The target is citramalate synthase from Burkholderia, or possibly one domain of it, and the starting design is an antibody Fv.

Target sequence: MDDEVCTTHTHVARPRVMQTTSERYRGIVHLHRIGEDPGTSEQYDTEGDFASDVEARDAARTLARRLLEEQIQGHEKAQGID

Starting design: VH: QVQLQESGPGLVKPSETLSLTCTVSGGSISSSSYSWGWIRQPPGKGLEWIGSIYSSGNTDYNPSLKSRVTISVDTSKNQFSLKMNSMTAADTAVYYCARDLPLRPWPGVILRLNGFGYWGQGTLVTVSS VL: QSALTQPPSVSGAPGQRVAISCTGSSANIGAGYKVHWYQQLPRTAPKLLIYGNSKRFSGVPDRFSGSQSGTSASLVITGLQPEDEADYFCQSYDSSLSAYVFGTGTKVTVL

Computed backbone of the complex, before any changes:
């Protein structure tokens, strides 16, 4: 199931769903640069949980497209929480 | 601003269970934006991550300690706790609680950096008969 | 065995520059995991100084800077001050250990 991949010429994004409780799900994206080991992917989470895996996967796909299209490297340009 | 404070006994007998609590103030432990961790430091030595917990109750443990560690959260008291079984003299250390270091590259998204932004003052636990 | 190795000590006179290395491997820094640096003053908890390899945490003076290259990272203190005398630890994630890992620690002495 988890062979879904979105790719640009610079990055690979893998949208995934994580079950957080028996009834809650979270969207996740693993992101790495082309040429780096996929095991080093950085994890981006949606900031909320969803009631269904379908909703969580749709959110993960949306996040993956945003990461790839906007060329945002969050770990290098983001501000800390607080 | 968030503040963390460890509490629990300073002396534990060999083979007994350590129980520590971290009380969080100036912020909510219920926030899904953060995880909460326990780190220890033997006297005069380096730091060792024990484990972390999210507000959901999901946990992540150092594999070297996982068999004897349980971390739990009590959202009604704004606290999280550490239990460590089968204590030995090698477990003598200062124990810290801490909050992780997530970044928000834009609204609604959290990047996990595997670091610790805020720490409690620490509490010394001595394992001795 | 420590996944991140630091020199046990470095020293400098006030106003001088000191550098602290943090030597890792392909399982941690070399894999792309970010490096964070903590200052630990005597009898106190660690305080975050540098995160994400090179970004200063809130309230940290400009004389502290961090960098990463290959499998190693470095913390540089310029304009060394007496209050900088402390232990310094690097920290990252190690995929082979499935754990956060801290460096062996470096004592900075101001002469």
């Amino acid at each position: 199931m988890d062979d879904e991949v979105c790719t640009t010429h610079t990055h690979v994004a893998r949208p995934r769903v994580m079950q957080t409780t028996s009834e809650r799900y979270r969207g996740i994206v693993h992101l790495h640069r082309i040429g780096e080991d996929p095991g080093t992917s950085e994890q981006y989470d949606t900031e909320g949980d969803f009631a269904s895996d379908v909703e969580a996967r749709d959110a993960a796909r949306t996040l993956a497209r945003r990461l790839l299209e906007e060329q945002i490297q969050g770990h290098e340009k983001a501000q800390g929480i607080d | 601003q968030v503040q963390l404070q460890e509490s629990g006994p300073g002396l534990v007998k060999p083979s007994e269970t350590l129980s520590l609590t971290c009380t969080v103030s100036g912020g909510s432990i219920s926030s899904s934006s953060y995880s909460w961790g326990w780190i220890r430091q033997p006297p005069g030595k380096g730091l060792e991550w024990i484990g972390s917990i999210y507000s959901s109750g999901n946990t992540d443990y150092n594999p070297s300690l996982k068999s004897r560690v349980t971390i739990s959260v009590d959202t009604s008291k704004n606290q999280f706790s550490l239990k460590m079984n089968s204590m030995t003299a090698a477990d003598t250390a200062v124990y810290y609680c801490a909050r992780d270091l997530p970044l928000r590259p834009w609204p609604g998204v959290i990047l996990r950096l595997n670091g610790f932004g805020y720490w409690g003052q620490g509490t010394l636990v001595t394992v001795s008969s | 065995q420590s996944a991140l190795t630091q020199p046990p000590s470095v020293s400098g006179a006030p106003g001088q520059r000191v550098a602290i290395s943090c030597t890792g491997s392909s399982a941690n820094i070399g894999a792309g995991y970010k490096v964070h640096w903590y200052q630990q003053l005597p009898r106190t908890a660690p305080k975050l100084l540098i995160y994400g390899n090179s970004k200063r945490f809130s309230g940290v003076p400009d004389r502290f800077s961090g960098s990463q290259s290959g499998t190693s990272a470095s913390l540089v203190i310029t304009g060394l001050q007496p209050e900088d005398e402390a232990d310094y630890f690097c920290q990252s994630y190690d995929s082979s250990l499935s754990a956060y890992v801290f460096g062996t620690g470096t004592k900075v002495t101001v002469l």

Binder residues are marked HC (heavy chain) or LC (light chain), and unmarked residues belong to the target. Numbering runs sequentially along each chain rather than following an antibody scheme. All structures and outcomes here are a model's predictions, not laboratory measurements.

The design sits mainly on its long CDR-H3. HC Gly108, HC Ile110 and HC Arg112 form backbone hydrogen bonds with Glu47, Asp45 and Gln43, along a target strand and the loop after it. HC Trp106 and HC Val109 rest against the helix carrying Leu63, Arg66 and Leu67, while HC Pro102 and HC Leu103 meet the C-terminal tail. HC Arg99, HC Arg104 and HC Arg112 form salt bridges with Asp82, Glu47 and Asp45, respectively. CDR-H1 and the light chain add hydrogen bonds around the edges.

## Candidate 1: HC 56, 104 and 118, LC 55

This candidate has leucine in place of HC Ser56, glycine in place of HC Arg104, asparagine in place of HC Tyr118 and histidine in place of LC Lys55. Computed binding goes down, and the starting design remains the current lead.

Before the changes, HC Arg104 pairs with Glu47 and LC Lys55 hydrogen-bonds to the Glu76 backbone, while HC Ser56 and HC Tyr118 only graze Thr20 and Asp82. Afterwards the model cannot place the binder reliably. Removing positive charge from an acidic interface is a plausible cause, though no single change can be blamed.

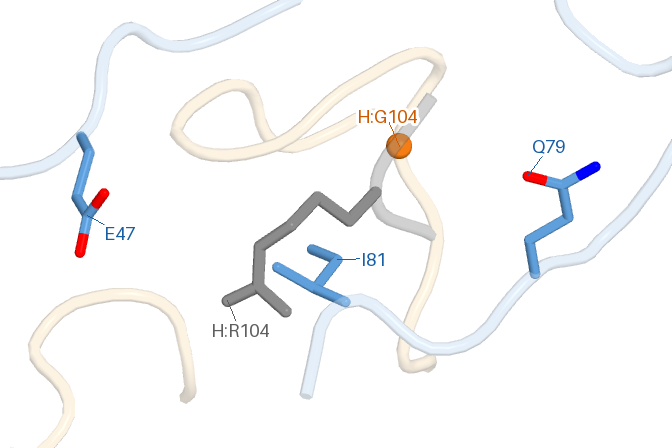
Glycine in place of HC Arg104 with Glu47, Gln79 and Ile81, showing the old side chain in gray, the new in orange and target residues in blue. Throughout, dashed lines are the polar contacts of just the one model drawn; the text goes by what most predictions agree on, which may be fewer bonds.

## Candidate 2: LC 51

With phenylalanine in place of LC Tyr51, predicted binding is essentially unchanged, and the current lead stays.

This framework tyrosine just brushes Ala78, and phenylalanine makes no lasting contact. The hydroxyl appears to contribute little.

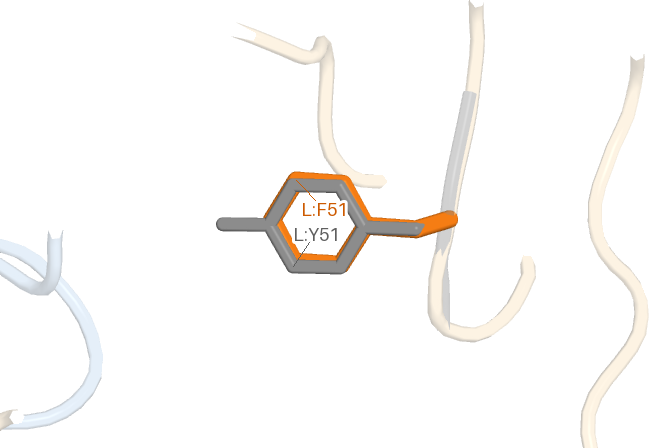
Phenylalanine in place of LC Tyr51, with the old binder overlaid on the new pose and no target residue near enough to draw.

## Candidate 3: HC 105 and 110

Alanine in place of HC Pro105, together with asparagine in place of HC Ile110, is predicted to diminish binding sharply. Neither is kept.

In the current lead, HC Pro105 lies against Tyr44 and Gly74, and HC Ile110 covers Glu47 while its backbone bonds to Asp45. The candidate has no dependable pose. Proline restrains a loop and isoleucine favors an extended backbone, so the pair of changes may cost CDR-H3 its shape as well as nonpolar contact.

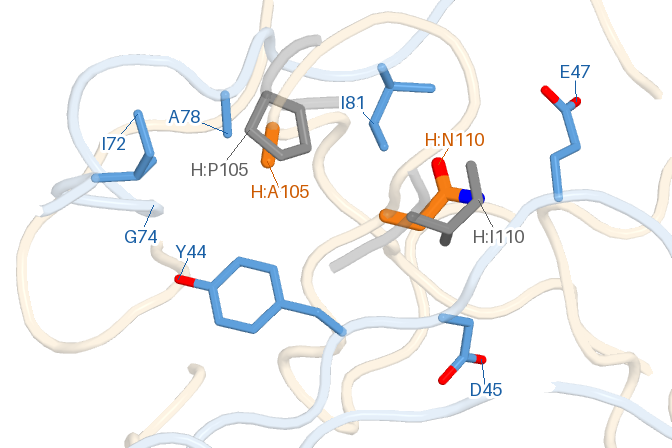
Alanine in place of HC Pro105 and asparagine in place of HC Ile110, with target residues including Tyr44, Asp45, Glu47 and Gly74.

## Candidate 4: HC 111

The only change is lysine in place of HC Leu111. Predicted binding is stronger, and this becomes the current lead.

The leucine sits against Glu42, Tyr44 and His75. Lysine still lies along Glu42 and Tyr44 but adds salt bridges to Glu42 and Glu76. It probably suits the spot because its carbon chain supplies nonpolar contact while its charged tip reaches the acids. Elsewhere, HC Trp106 gains contact with Glu70, and the salt bridge from HC Arg99 to Asp82 drops out of this prediction.

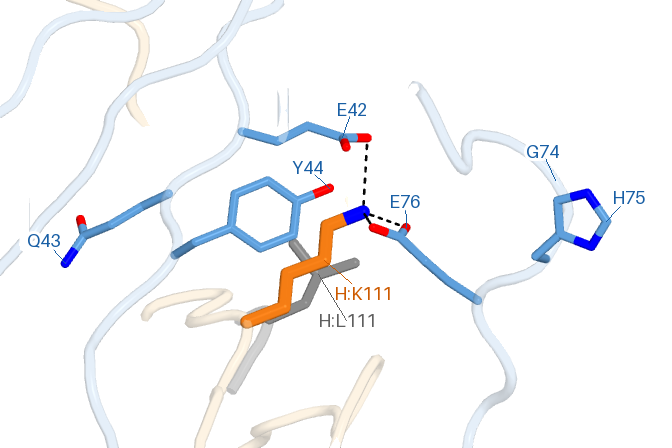
Lysine in place of HC Leu111, with target residues including Glu42, Tyr44, His75 and Glu76.

## Candidate 5: LC 57

Leucine in place of LC Phe57 leaves computed binding about level and is not carried forward.

The CDR-L2 phenylalanine has no regular partner, whereas leucine reaches Ile81. Meanwhile HC Lys111 loses its packing against Glu42. A new hydrophobic contact at the rim does not necessarily bring a net gain.

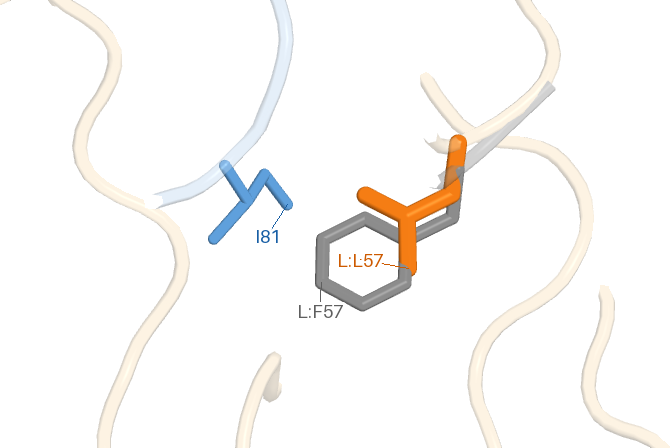
Leucine in place of LC Phe57 beside Ile81, with the old binder overlaid on the new pose.

## Candidate 6: HC 33 and 101

Here there is asparagine in place of HC Ser33 and alanine in place of HC Leu101. By the model, the candidate is more likely to bind, and it takes over as the current lead.

In CDR-H1, HC Ser33 hydrogen-bonds to Glu47, while the asparagine bonds to Arg26, whose side chain is a good donor for an amide oxygen. HC position 101 has no persistent target contact in either form. The new hydrogen bond may help, but so may an indirect effect of the alanine on CDR-H3.

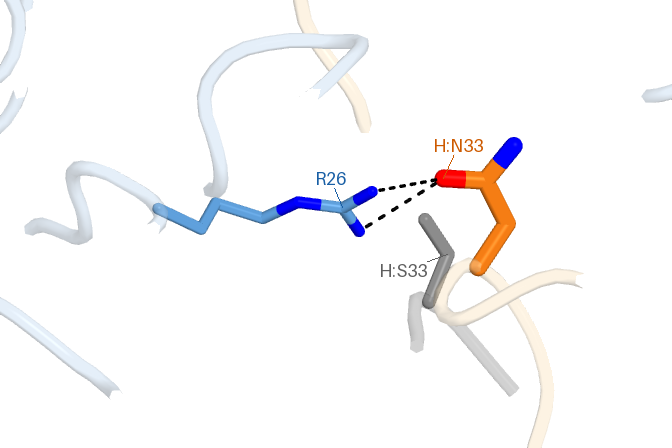
Asparagine in place of HC Ser33 beside Arg26, with the old binder overlaid on the new pose.

## Candidate 7: LC 56

Putting lysine in place of LC Arg56 makes no real difference to predicted binding, so the current lead stands.

The arginine only skims Ala78, and lysine keeps the charge without engaging the target. Hydrogen bonds appear from HC Arg99 to the Ile81 backbone and from HC Tyr118 to Asp82, while HC Lys111 stops packing against Glu76. These shifts apparently add up to little.

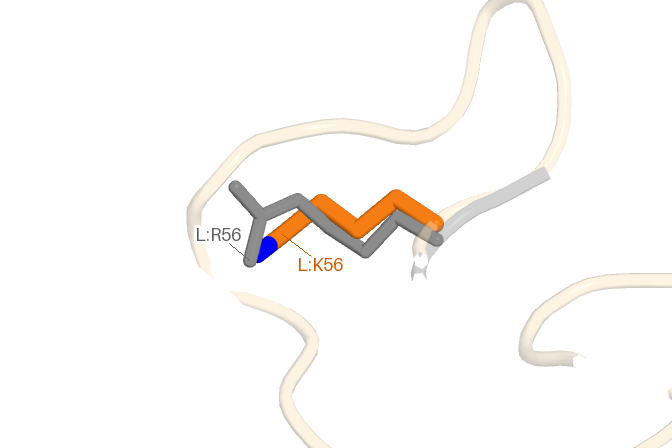
Lysine in place of LC Arg56, with no target residue near enough to draw.

## Candidate 8: HC 34, 103 and 104, LC 51

The changes are arginine in place of HC Tyr34, glycine in place of HC Leu103, serine in place of HC Arg104 and glutamate in place of LC Tyr51. Computed binding goes down steeply, and all are dropped.

Each original residue meets the tail in the current lead. HC Tyr34 lies on Ile81 and hydrogen-bonds to Asp82, HC Leu103 covers Ala78 and Gln79, and LC Tyr51 rests on Ala78. HC Arg104 touches Ile81 and bonds to the Gln79 backbone, besides pairing with Glu47.

Of the replacements, only HC Arg34 holds a contact, a salt bridge to Asp82. The binder shifts, and HC Ser32 loses its hydrogen bonds to Arg26. The new charge pair seemingly cannot make up for so much lost packing.

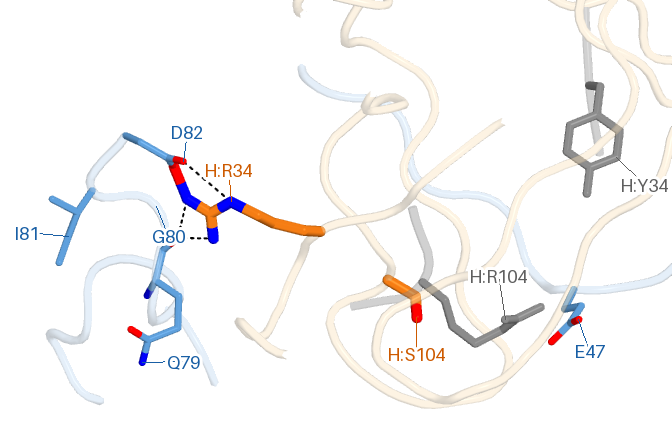
Serine in place of HC Arg104 and arginine in place of HC Tyr34, with Glu47 and the tail from Gln79 to Asp82.

## Candidate 9: HC 34

With aspartate in place of HC Tyr34 and nothing else altered, predicted binding is much weaker. The current lead is retained.

Aspartate keeps neither the contact with Ile81 nor the hydrogen bond to Asp82. The pose moves, and although new contacts form with Asp45 and Arg66, HC Pro102 leaves Ile81, HC Pro105 leaves Tyr44 and HC Gly108 loses its bond to Glu47. Repulsion from Asp82 may contribute. However, the arginine in candidate 8 also fails to cover Ile81, suggesting that the ring itself matters.

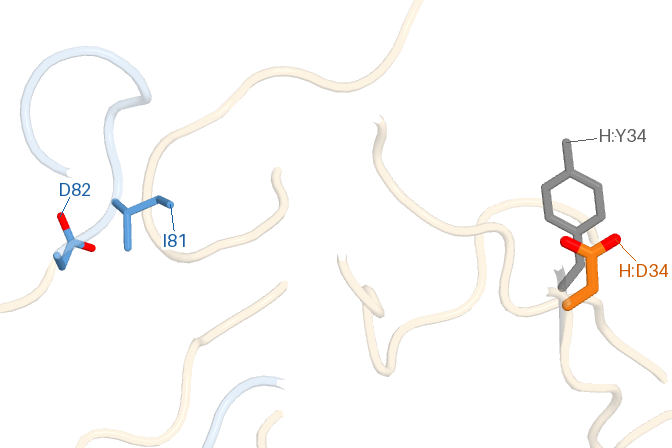
Aspartate in place of HC Tyr34, with Ile81 and Asp82.

## Candidate 10: HC 99 and 111

This candidate combines leucine in place of HC Arg99 with phenylalanine in place of HC Lys111. The pair is predicted to diminish binding and is set aside.

HC Arg99, which again pairs with Asp82 in the current lead, gives way to a leucine that stays clear of the target. Phenylalanine lies against Glu42 and Tyr44 but cannot form the lysine's salt bridges. LC Lys34 and LC Lys55 pick up Glu36 and Glu42, while heavy-chain contacts with Arg26 and Ile81 are lost. The result fits a preference for positive charge at HC 111, though the other change may share the blame.

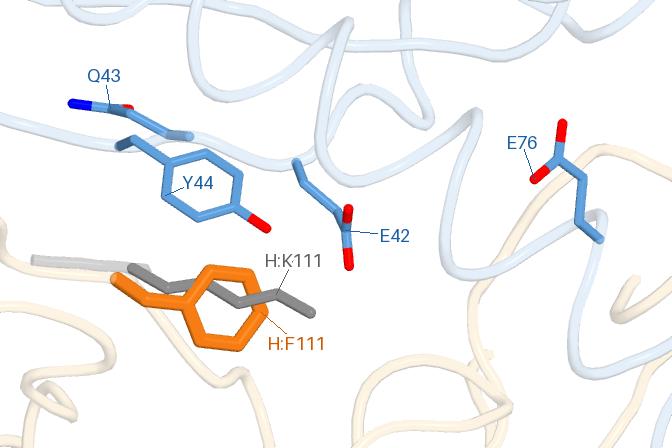
Phenylalanine in place of HC Lys111, with Glu42, Gln43, Tyr44 and Glu76.

## Candidate 11: HC 109 and 111, LC 32 and 33

The candidate carries isoleucine in place of HC Val109, glycine in place of HC Lys111, leucine in place of LC Gly32 and proline in place of LC Tyr33. It is far less likely to bind, by the model, and goes no further.

In the current lead, HC Val109 meets Leu63 and HC Lys111 engages Glu42, Tyr44 and Glu76. In CDR-L1, LC Tyr33 rests on Gly39 and Thr40, with LC Gly32 just reaching Thr40. No convincing pose survives the changes. Losing the lysine side chain is a likely factor, but crowding near Leu63 or a distorted CDR-L1 could also matter.

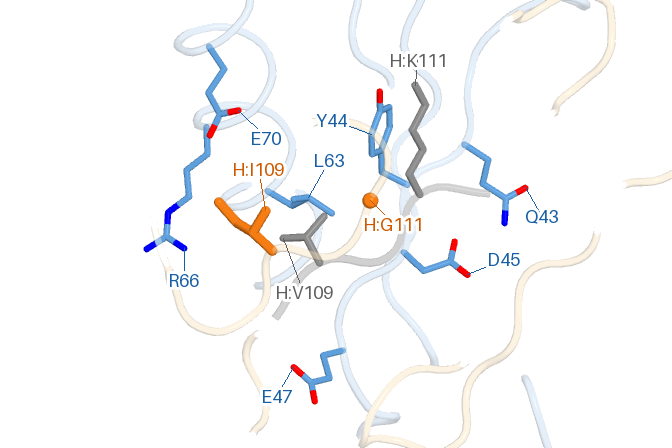
Isoleucine in place of HC Val109 and glycine in place of HC Lys111, with target residues including Gln43, Tyr44 and Leu63.

## Candidate 12: HC 103 and 105, LC 32 and 55

This set has asparagine in place of HC Leu103, isoleucine in place of HC Pro105, lysine in place of LC Gly32 and leucine in place of LC Lys55. Predicted binding is weaker, so the current lead is unchanged.

Asparagine trades the leucine's packing on Ala78 and Gln79 for a hydrogen bond to the Gln79 backbone, and isoleucine keeps the proline's contact with Tyr44. LC position 32 moves from grazing Thr40 to grazing Glu36, and LC Leu55 settles on Ala78, where the lysine had brushed Glu76. HC Tyr34, HC Pro102 and HC Ile110 all lose Ile81, which points to a looser hold on the tail.

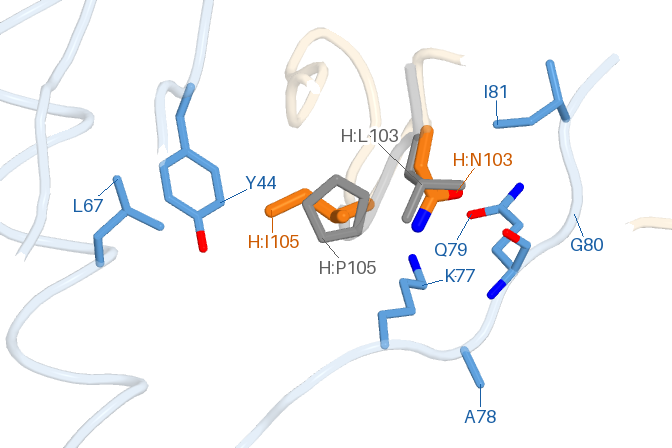
Asparagine in place of HC Leu103 and isoleucine in place of HC Pro105, with target residues including Tyr44, Ala78, Gln79 and Ile81.

## Candidate 13: HC 103

Aspartate in place of HC Leu103, made alone, sends computed binding down a long way and is not kept.

Contact with Ala78 and Gln79 disappears, the binder moves, and HC Tyr34 and HC Pro102 come off Ile81. Glycine, asparagine and aspartate at this position all appear in candidates with weaker predicted binding, which suggests that the tail needs a sizeable nonpolar partner here. Negative charge near an acidic target may add to the cost.

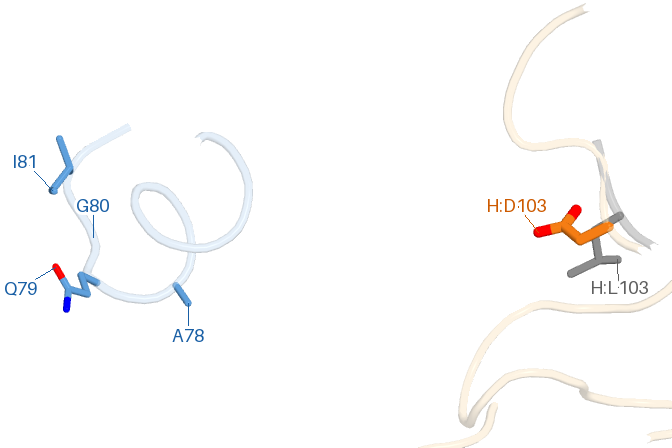
Aspartate in place of HC Leu103, with Ala78, Gln79, Gly80 and Ile81.

## Candidate 14: HC 32, 55 and 58, LC 58

The changes are valine in place of HC Ser32, tyrosine in place of HC Ser55, isoleucine in place of HC Asn58 and methionine in place of LC Ser58. Together they are predicted to boost binding, making this the current lead.

Valine gives up the serine's hydrogen bonds to Arg26 but packs against that residue and keeps contact with Thr20. HC Tyr55 reaches Thr20 and LC Met58 reaches Gly80, where the serines had no stable contact. HC position 58 stays off the target before and after. HC Pro105 also gains Glu76, and HC Arg112 packs against Asp45. Broader packing at the rim probably explains the gain, though the credit cannot be divided.

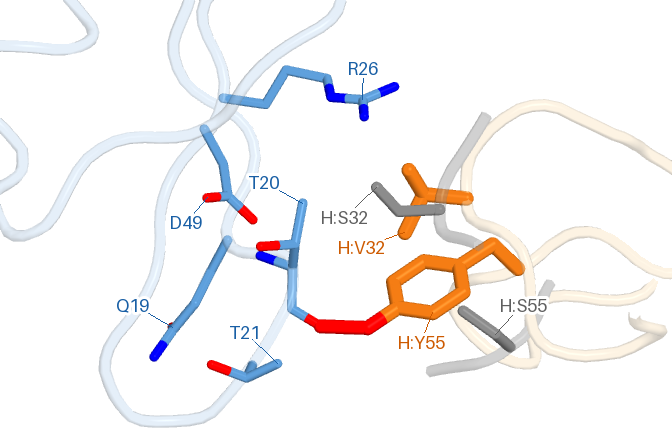
Valine in place of HC Ser32 and tyrosine in place of HC Ser55, with target residues including Thr20 and Arg26.

## Candidate 15: HC 29

With valine in place of HC Ile29, computed binding holds about steady, and the current lead stays.

Neither side chain at this CDR-H1 position engages the target. LC Met58 loses Gly80 with no evident penalty, hinting that this contact is a minor one.

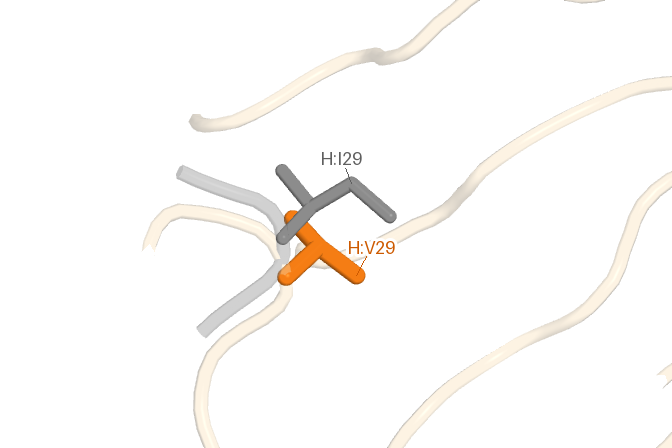
Valine in place of HC Ile29, with no target residue near enough to draw.

## The final design

The best design overall is candidate 14, which also carries the changes from candidates 4 and 6. Its predicted binding is much stronger than that of the start, and the model is confident of its interface.

Final design: VH: QVQLQESGPGLVKPSETLSLTCTVSGGSISSVNYSWGWIRQPPGKGLEWIGSIYYSGITDYNPSLKSRVTISVDTSKNQFSLKMNSMTAADTAVYYCARDAPLRPWPGVIKRLNGFGYWGQGTLVTVSS VL: QSALTQPPSVSGAPGQRVAISCTGSSANIGAGYKVHWYQQLPRTAPKLLIYGNSKRFMGVPDRFSGSQSGTSASLVITGLQPEDEADYFCQSYDSSLSAYVFGTGTKVTVL

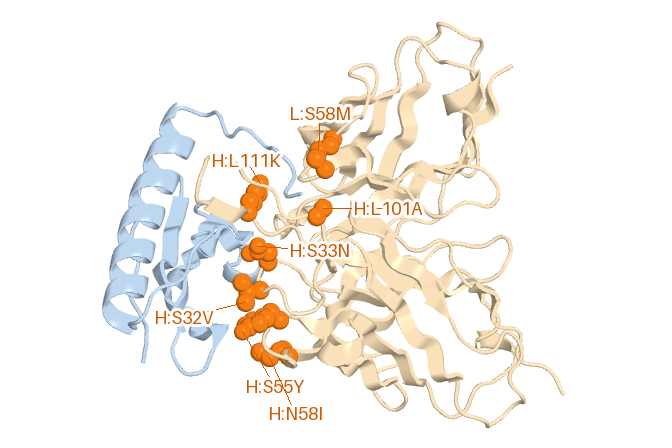
The final complex, with the target in pale blue, the binder in pale orange and side chains that differ from the start as orange spheres.

## What this target wants

The predictions favor a CDR-H3 that pairs its backbone with the target from Gln43 to Glu47 and offers positive charge to the surrounding acids. The clearest case is lysine at HC 111, against Tyr44 and between Glu42 and Glu76. HC Arg104 and HC Arg112 likewise meet Glu47 and Asp45. HC Pro105, HC Trp106, HC Val109 and HC Ile110 provide nonpolar contact across the strand and helix, though none is tested alone.

At the tail, the model prefers leucine at HC 103 against Ala78 and Gln79, and tyrosine at HC 34 against Ile81, alongside HC Pro102. At the rim, it favors HC Val32, HC Asn33 and HC Tyr55 around Thr20 and Arg26, each supported only as part of a group. Conservative changes at HC 29 and LC 51, 56 and 57 make little predicted difference.

The predictions argue most directly against aspartate at HC 34 or HC 103. They also disfavor combinations that strip positive charge from CDR-H3 or swap its nonpolar side chains for small or polar ones.